# Substitutions in an antibody Fv directed at a Micromonosporaceae ester cyclase

The target is an ester cyclase from Micromonosporaceae, or possibly one domain of it: MPAERNKDLVRRMTEAFNTGDLTVVDELLSADPDPGGGPGAPKTSTDLKRKITALRKAFPDLRYTVDRMAAEGETVAFRWTMTGTHLGPLLRHPPTGRAIEHAGTDLVTFGDGRIVEHYAADNFGDLLAKLGIEPVGSRAG

The starting Fv, numbered sequentially along each of VH and VL, is: VH: EVQLVESGGGLIQPGGSLRLSCAASGLTVSDYALSWVRQAPGKGLEWVSVILPFAKTNYADSVKGRFTISRDNSKNTLYLQMNSLRAEDTAVYYCARMPTENGSWGQGTLVTVSS VL: DIQMTQSPSSLSASVGDRVTITCQASQDISNLLNWYQQKPGKAPKLLIYDAKHLATGVPSRFSGSGSGTDFTFTISSLQPEDIATYYCQQIYPLPFTFGQGTRLEIK

Predicted starting complex, target first:
Amino acid sequence: MPAERNKDLVRRMTEAFNTGDLTVVDELLSADPDPGGGPGAPKTSTDLKRKITALRKAFPDLRYTVDRMAAEGETVAFRWTMTGTHLGPLLRHPPTGRAIEHAGTDLVTFGDGRIVEHYAADNFGDLLAKLGIEPVGSRAG
Amino acid sequence: EVQLVESGGGLIQPGGSLRLSCAASGLTVSDYALSWVRQAPGKGLEWVSVILPFAKTNYADSVKGRFTISRDNSKNTLYLQMNSLRAEDTAVYYCARMPTENGSWGQGTLVTVSS
Amino acid sequence: DIQMTQSPSSLSASVGDRVTITCQASQDISNLLNWYQQKPGKAPKLLIYDAKHLATGVPSRFSGSGSGTDFTFTISSLQPEDIATYYCQQIYPLPFTFGQGTRLEIK
Repeated sequence: MPAERNKDLVRRMTEAFNTGDLTVVDELLSADPDPGGGPGAPKTSTDLKRKITALRKAFPDLRYTVDRMAAEGETVAFRWTMTGTHLGPLLRHPPTGRAIEHAGTDLVTFGDGRIVEHYAADNFGDLLAKLGIEPVGSRAG
Repeated sequence: EVQLVESGGGLIQPGGSLRLSCAASGLTVSDYALSWVRQAPGKGLEWVSVILPFAKTNYADSVKGRFTISRDNSKNTLYLQMNSLRAEDTAVYYCARMPTENGSWGQGTLVTVSS
Repeated sequence: DIQMTQSPSSLSASVGDRVTITCQASQDISNLLNWYQQKPGKAPKLLIYDAKHLATGVPSRFSGSGSGTDFTFTISSLQPEDIATYYCQQIYPLPFTFGQGTRLEIK
């Protein structure tokens, strides 16, 4: 069933955050930017691998949990929670030793087993604020 | 005001066991990385162990397999279980928030391992 | 494991002098280094975190600099209450390690 297959792909993609096994990223995403470039354009495989690697270094005990997931047609919506301890550098900021709990909701659309559209609603700026880190560009004075 | 108060130190024979406590107030032990650090008489500081908010732990090689760090969130208390004690474990033991941008250390508790 | 080497191991200076203590890491630790002050019979006190940032309530005569493997701690004008042993510590990756310490005395 396409819905169950697509849910399984989302589980595999999110498990890469927990394990560091990035092979699924190359299966789901292109290394080349989406020529359309619209607001739902997915990340490149290179950019997602870089993000996962940086998060796992900053939070060595990172735990990514899918809290709820629903599929309709080729689209999967899911809510997730990410926990960890800030023990490594994050975006050039030193570790603070603080616990984080960060949540978001994603909407992913598949075509032929690959991600063709990805919307994310999380507050990465709120995560940075919880750690005392100003967003990039806000320090340009 | 953050306070960390160590207790449970004392005199113990080699091979013995002892459990140290670090009672915290003004911080929630489950929200921070917390460490034990020791200092032998007349010597420098030596990091011993850390426990993370989500229960992952790490140890200095000198104590690995003999010491266990833990916490009780309901008591807001950090523990260090020390087994198979040796003379070289003689030190003042501190608990501390580490890493941190704000300093928070306890006063220390003395452990003496001697025949 | 990362080895932290402090220099000098002891130092004697006069009130008002500029005091400099160095710390070298055995590999690149970026800016991830703290400086502590410890007075006899007392717990260590955090002075400087992340190589250069003063901890809350620390006088401005204390400063830190450096990145990578070479770090410097400075007291711009030594005061009598600064008699202590000073330690550097790397704060990432685990395990954490301290320098061996620098004992500072007033002439």

All structures and effects on binding described here come from computational prediction, and none from laboratory measurement.

## 1. VH Y32G, VH P53L and VL D50R

Swapped into the starting design, which is the first incumbent, VH Y32G, VH P53L and VL D50R severely impair predicted binding. In the incumbent, VH Y32 lies against target R98, VH P53 against target T85 and A99, and VL D50 against target P94. The variant cannot be placed reliably on the target. It removes a ring, enlarges a compact residue and reverses a charge all at once, so the cause remains open.

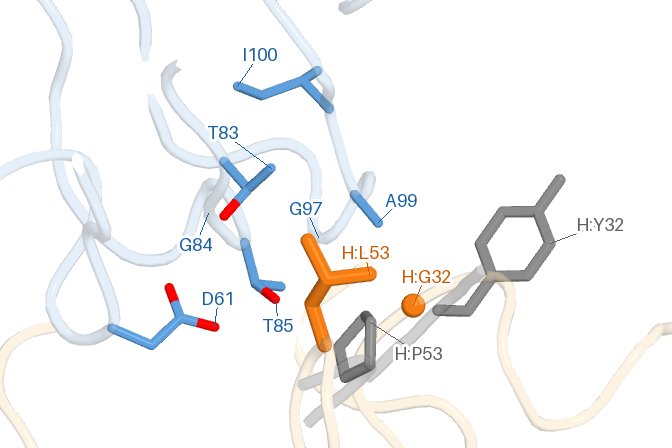
VH P53L and Y32G near target T85, G97 and A99, with old side chains in gray, new ones in orange and target residues in blue. Only one of the repeated predictions is pictured each time, with dashes for its possible hydrogen bonds; some don't hold up in repeat predictions, and the text doesn't count them.

## 2. VH P53F

If the binder is given VH P53F, it will likely bind the target far worse. The proline fits against target T85 and A99, which lie on two strands, whereas phenylalanine yields no dependable pose. Together with the leucine of step 1, this suggests little room for a large side chain here.

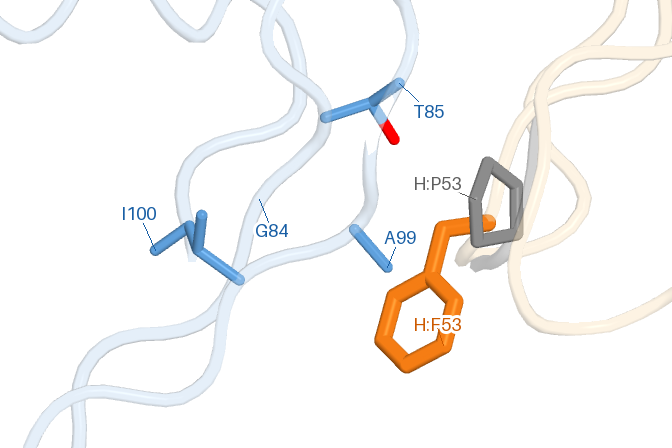
VH P53F, laid onto the incumbent's pose, beside target G84, T85, A99 and I100.

## 3. VH K56T, R97Y and P99V

What VH K56T, R97Y and P99V produce together is much weaker predicted binding. VH K56 only grazes target P60 and D61. VH R97 donates a hydrogen bond to the backbone of target T96, despite the like charge of target R98 nearby, and VH P99 nestles among target L87, P95 and G97. The variant's position is uncertain. Losing the arginine's bond or the proline's rigidity could be responsible, but neither is tested alone.

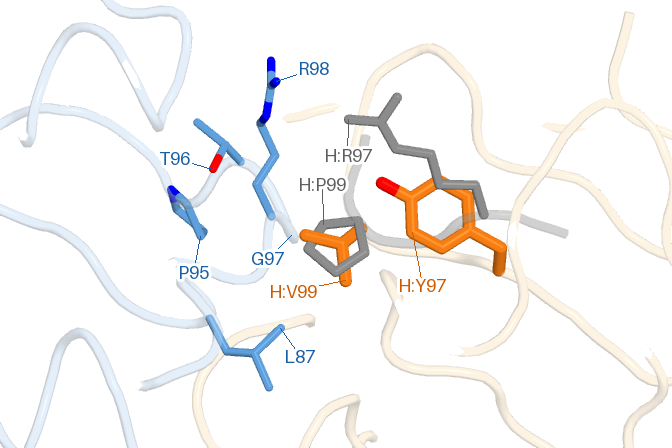
VH P99V and R97Y with target L87 and P95 to R98.

## 4. VH D31Y, F54L and P99S

The combination of VH D31Y, F54L and P99S hurts modelled binding badly. VH D31 forms a main-chain hydrogen bond with target A99, which need not depend on its side chain, and VH F54 covers target T83, G84 and A99. No convincing complex emerges for the variant. Leucine lacks the flat face of the ring and serine offers less nonpolar surface than proline, so poorer packing is a plausible cause.

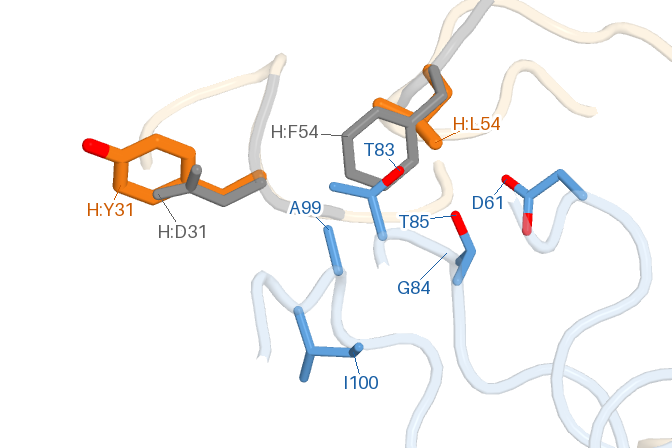
VH F54L and D31Y near target T83, G84, T85 and A99.

## 5. VH Y32L, VL L32F and VL Y92V

Our model suggests that VH Y32L, VL L32F and VL Y92V greatly hinder recognition of the target. In the incumbent, VL L32 touches target P89, P94 and P95. VL Y92 spans target K57, L87, G88 and P89 and hydrogen bonds to the backbone of that lysine. The variant gives up this tyrosine and the VH tyrosine lying on target R98, and finds no settled pose. The three effects cannot be separated here.

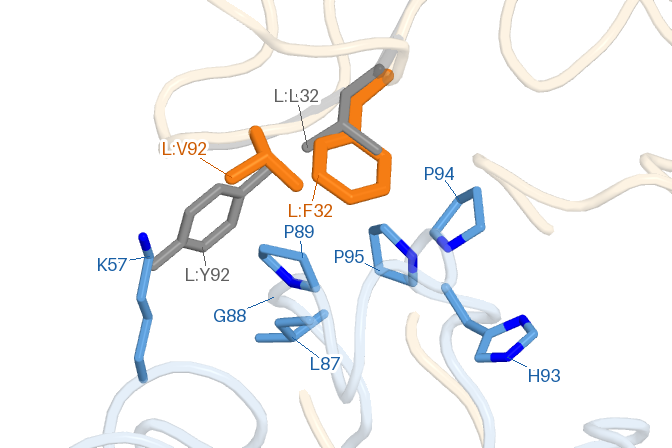
VL L32F and Y92V, laid onto the incumbent's pose, with target K57, L87, P89, P94 and P95.

## 6. VH A33G, L52M and P99G

Consider VH A33G, L52M and P99G. Relative to the incumbent, predicted affinity is sharply lowered. The backbone of VH A33 bonds to that of target G97, while VH L52 contacts target D61, T85 and L87. The variant has no trustworthy placement. Two new glycines may loosen the loops that hold target G97, although no single substitution can be blamed.

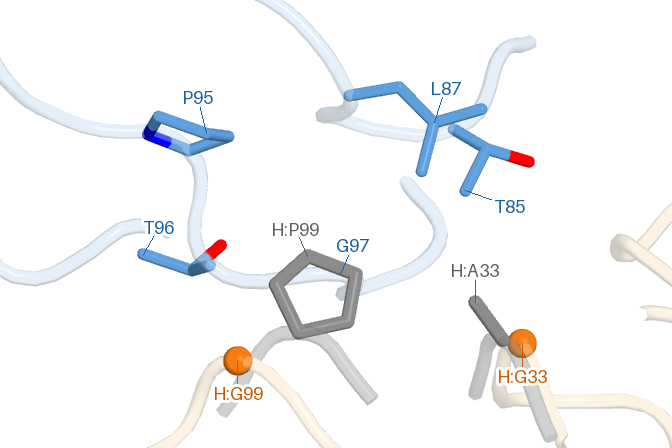
VH P99G and A33G, laid onto the incumbent's pose, near target L87, P95, T96 and G97.

## 7. VH A33P, VH L52Y and VL D50F

Introduced into the incumbent, VH A33P, VH L52Y and VL D50F strongly impair computed binding, leaving the pose unresolved. Proline has no amide hydrogen and could disrupt the main-chain bond from VH position 33 to target G97. The two aromatic rings might also crowd the sites at target L87 and P94.

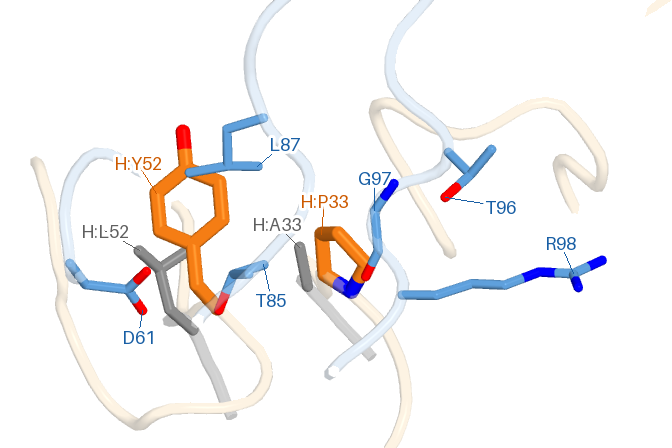
VH L52Y and A33P, laid onto the incumbent's pose, near target D61, T85, L87 and G97.

## 8. VH S30W

Given VH S30W, the binder will likely bind the target worse, though the drop is smaller than in the preceding steps. The serine makes no consistent target contact, and the tryptophan variant cannot be positioned with assurance. The contacts do not explain this result.

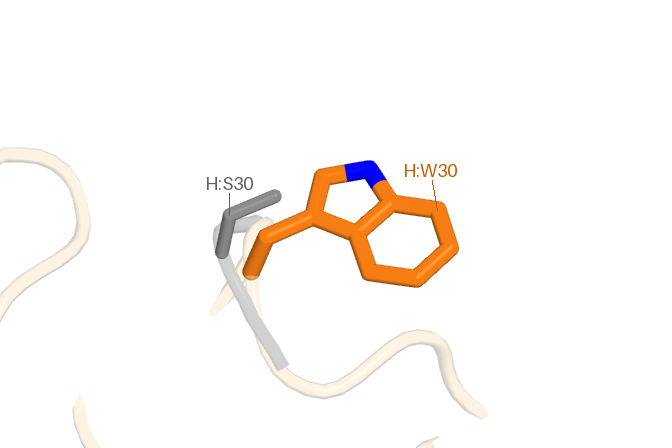
VH S30W, with no target residue close enough to be drawn.

## 9. VH E101N

What VH E101N produces is far weaker binding in the model. The glutamate forms a salt bridge with target R98, and with asparagine no reliable complex is found. An amide can hydrogen bond but carries no charge, so the ion pair probably matters, perhaps the more because VH R97 places a positive charge nearby.

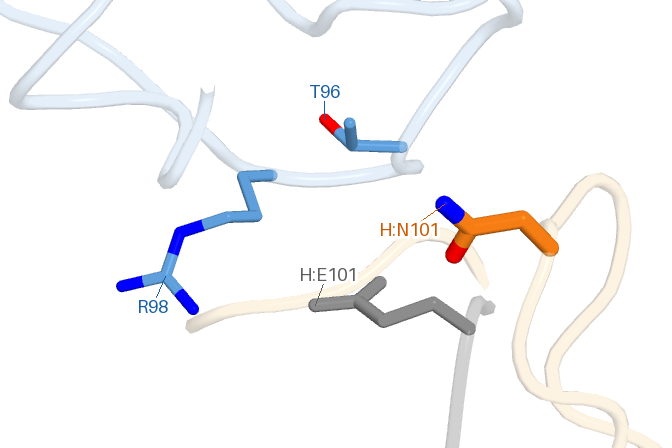
VH E101N beside target T96 and R98.

## 10. VH E101I

The VH E101I substitution also hurts predicted binding severely, and again the pose is undetermined. Isoleucine offers target R98 neither a charge nor a side-chain hydrogen bond. Since polar and nonpolar replacements both fare badly, the negative charge is the likeliest requirement.

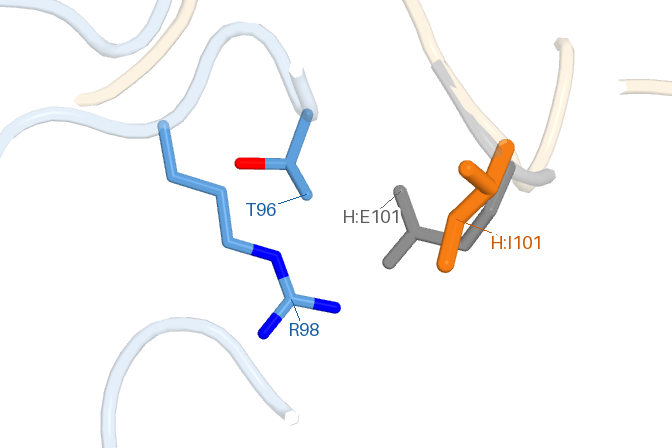
VH E101I, laid onto the incumbent's pose, beside target T96 and R98.

## 11. VH F54W

Our model suggests that VH F54W strongly hinders recognition of the target. Phenylalanine rests on target T83, G84 and A99, where the glycine lets a ring approach the strand closely. Tryptophan gives no credible pose, so aromatic character alone seems insufficient, and the larger indole may not fit.

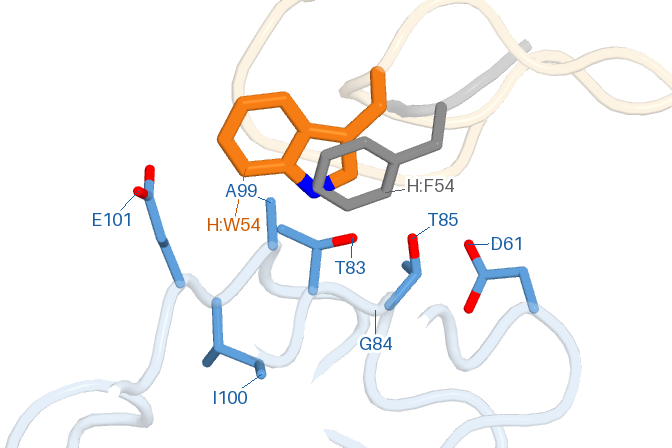
VH F54W near target D61, T83, G84, T85 and A99.

## 12. VH D31M, F54W and R97G

Consider VH D31M, F54W and R97G. Predicted affinity is lowered relative to the incumbent, though less drastically than with VH F54W alone. Glycine removes the side chain that bonds to target T96, but also the positive charge near target R98, which might offer some relief. With no dependable pose, the contacts cannot account for the milder loss.

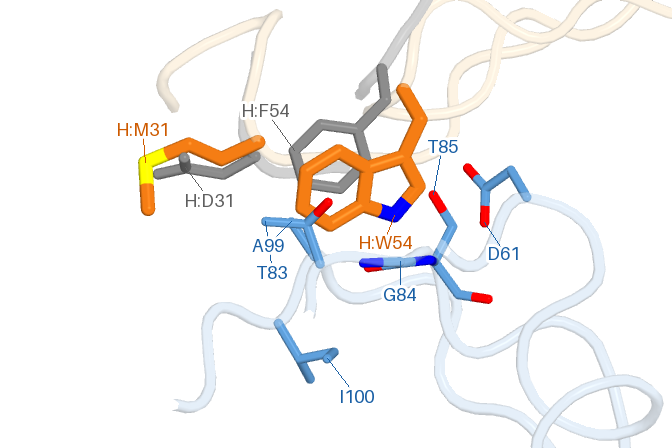
VH F54W and D31M, laid onto the incumbent's pose, near target T83, G84, T85 and A99.

## 13. VL L32Y

Swapped into the incumbent, VL L32Y greatly boosts predicted binding and is carried forward. Leucine touches target P89, P94 and P95, whereas tyrosine keeps P89 and P94. VL Y92 takes up target P95 while losing its contact with target L87 and its hydrogen bond to target K57, and VH F54 now reaches target D61.

Aromatic faces pair well with proline rings, so the gain plausibly reflects a better fit to this proline-rich target loop.

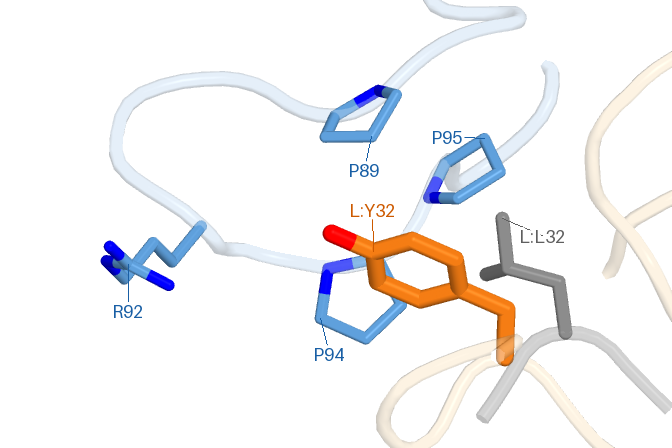
VL L32Y with target P89, R92, P94 and P95.

## 14. VH L52M, P53A and T100S

If the binder is given VH L52M, P53A and T100S, it will likely bind the target far better, and all three join VL L32Y in the incumbent. Methionine keeps the leucine's contacts with target D61, T85 and L87 and adds P60. Alanine still touches target A99, and its backbone now hydrogen bonds to target T85. Serine, like threonine before it, only brushes target T96. In addition, VH A33 meets target L87, and the backbone of VH F54 bonds to target D61.

Replacing proline frees a backbone amide, and alanine may do so without the bulk of the leucine and phenylalanine tried earlier. Credit nevertheless belongs to the set, since no member is isolated and VH L52M also appears in the unfavorable step 6.

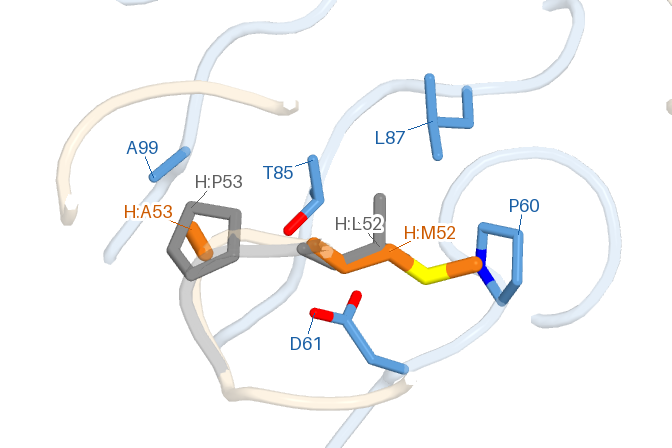
VH L52M and P53A with target P60, D61, T85, L87 and A99.

## 15. VL Y92Q

What VL Y92Q produces is much weaker predicted binding. In the present incumbent the tyrosine lies across target K57, G88, P89 and P95, while the glutamine variant has no secure pose. A flexible amide probably cannot replace a broad ring against these prolines, a reading that also fits the valine of step 5.

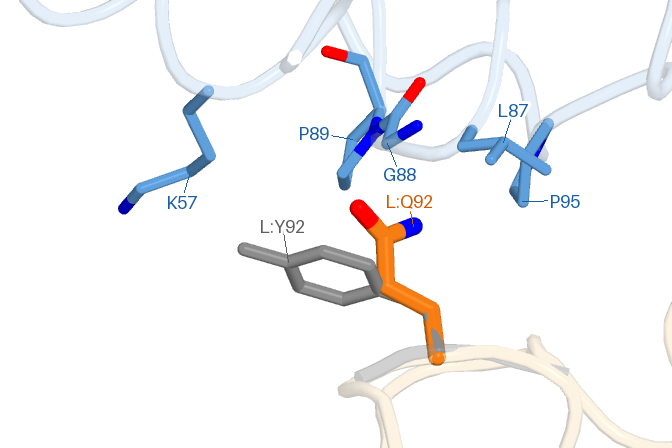
VL Y92Q, laid onto the incumbent's pose, with target K57, G88, P89 and P95.

## 16. VL Y32F

The VL Y32F substitution is roughly neutral for computed binding, and the incumbent keeps its tyrosine. Both rings contact target P89 and P94, so the hydroxyl appears dispensable. This also hints that the loss in step 5 stems from the other two substitutions, although the background differs.

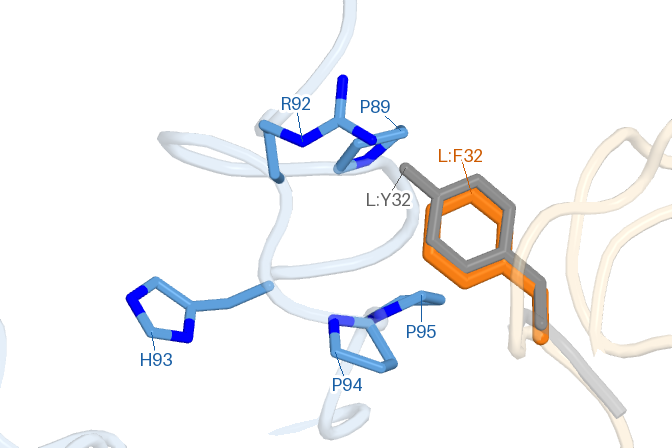
VL Y32F with target P89, R92, P94 and P95.

## 17. VL Y32I

Our model suggests that VL Y32I greatly hinders recognition of the target, and it is not retained. The pose shifts, with isoleucine leaving target P94 and touching K57, G88 and P89. VH Y32, F54 and M98 gain contacts with target G97, I100 and L87, respectively. However, VH A33 no longer rests on target G97, VH M52 leaves target P60, and VH F54 loses its backbone bond to target D61. Since leucine and isoleucine both trail tyrosine, a flat ring seems to matter beyond hydrophobicity alone.

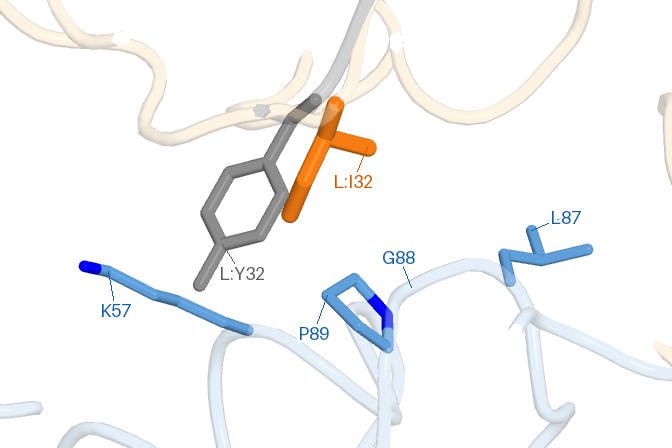
VL Y32I, with the old binder laid onto the new pose, near target K57, L87, G88 and P89.

## The resulting design and what the target favors

The best design is the incumbent from step 14, carrying VL L32Y with VH L52M, P53A and T100S. It is predicted, with a confidently modelled interface, to bind far better than the start. Its sequence is: VH: EVQLVESGGGLIQPGGSLRLSCAASGLTVSDYALSWVRQAPGKGLEWVSVIMAFAKTNYADSVKGRFTISRDNSKNTLYLQMNSLRAEDTAVYYCARMPSENGSWGQGTLVTVSS VL: DIQMTQSPSSLSASVGDRVTITCQASQDISNYLNWYQQKPGKAPKLLIYDAKHLATGVPSRFSGSGSGTDFTFTISSLQPEDIATYYCQQIYPLPFTFGQGTRLEIK

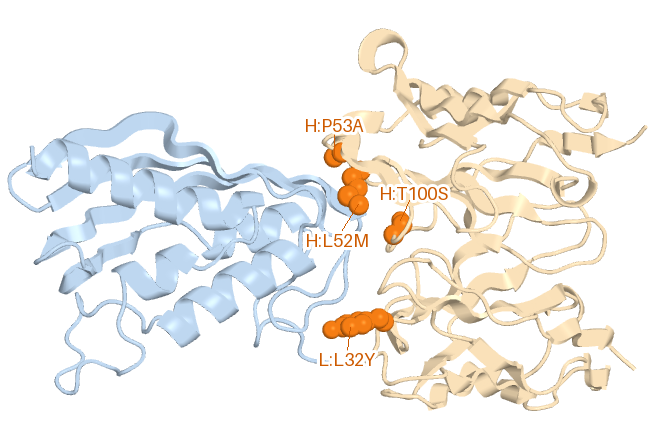
The final complex, with the target in pale blue, the binder in pale orange and side chains that differ from the start as orange spheres.

The predictions favor aromatic rings against the target's proline-rich loop: tyrosine or phenylalanine at VL 32 for P89 and P94, and tyrosine at VL 92 for K57, G88, P89 and P95. They also favor an acidic residue at VH 101 opposite target R98, and phenylalanine at VH 54 over target T83, G84 and A99. Methionine at VH 52, reaching target P60, and a small residue with a free amide at VH 53, beside target T85, are favored as part of a set.

The model also retains main-chain bonds from VH D31 and A33 to target A99 and G97, the bond from VH R97 to target T96, VH Y32 against target R98, and VH P99 against target L87 and P95. These binder residues are varied only in combinations, so their individual needs are less certain.

The predictions argue against bulk at VH 53, tryptophan at VH 30 or 54, a neutral residue at VH 101, and giving up the ring at VL 32 or 92.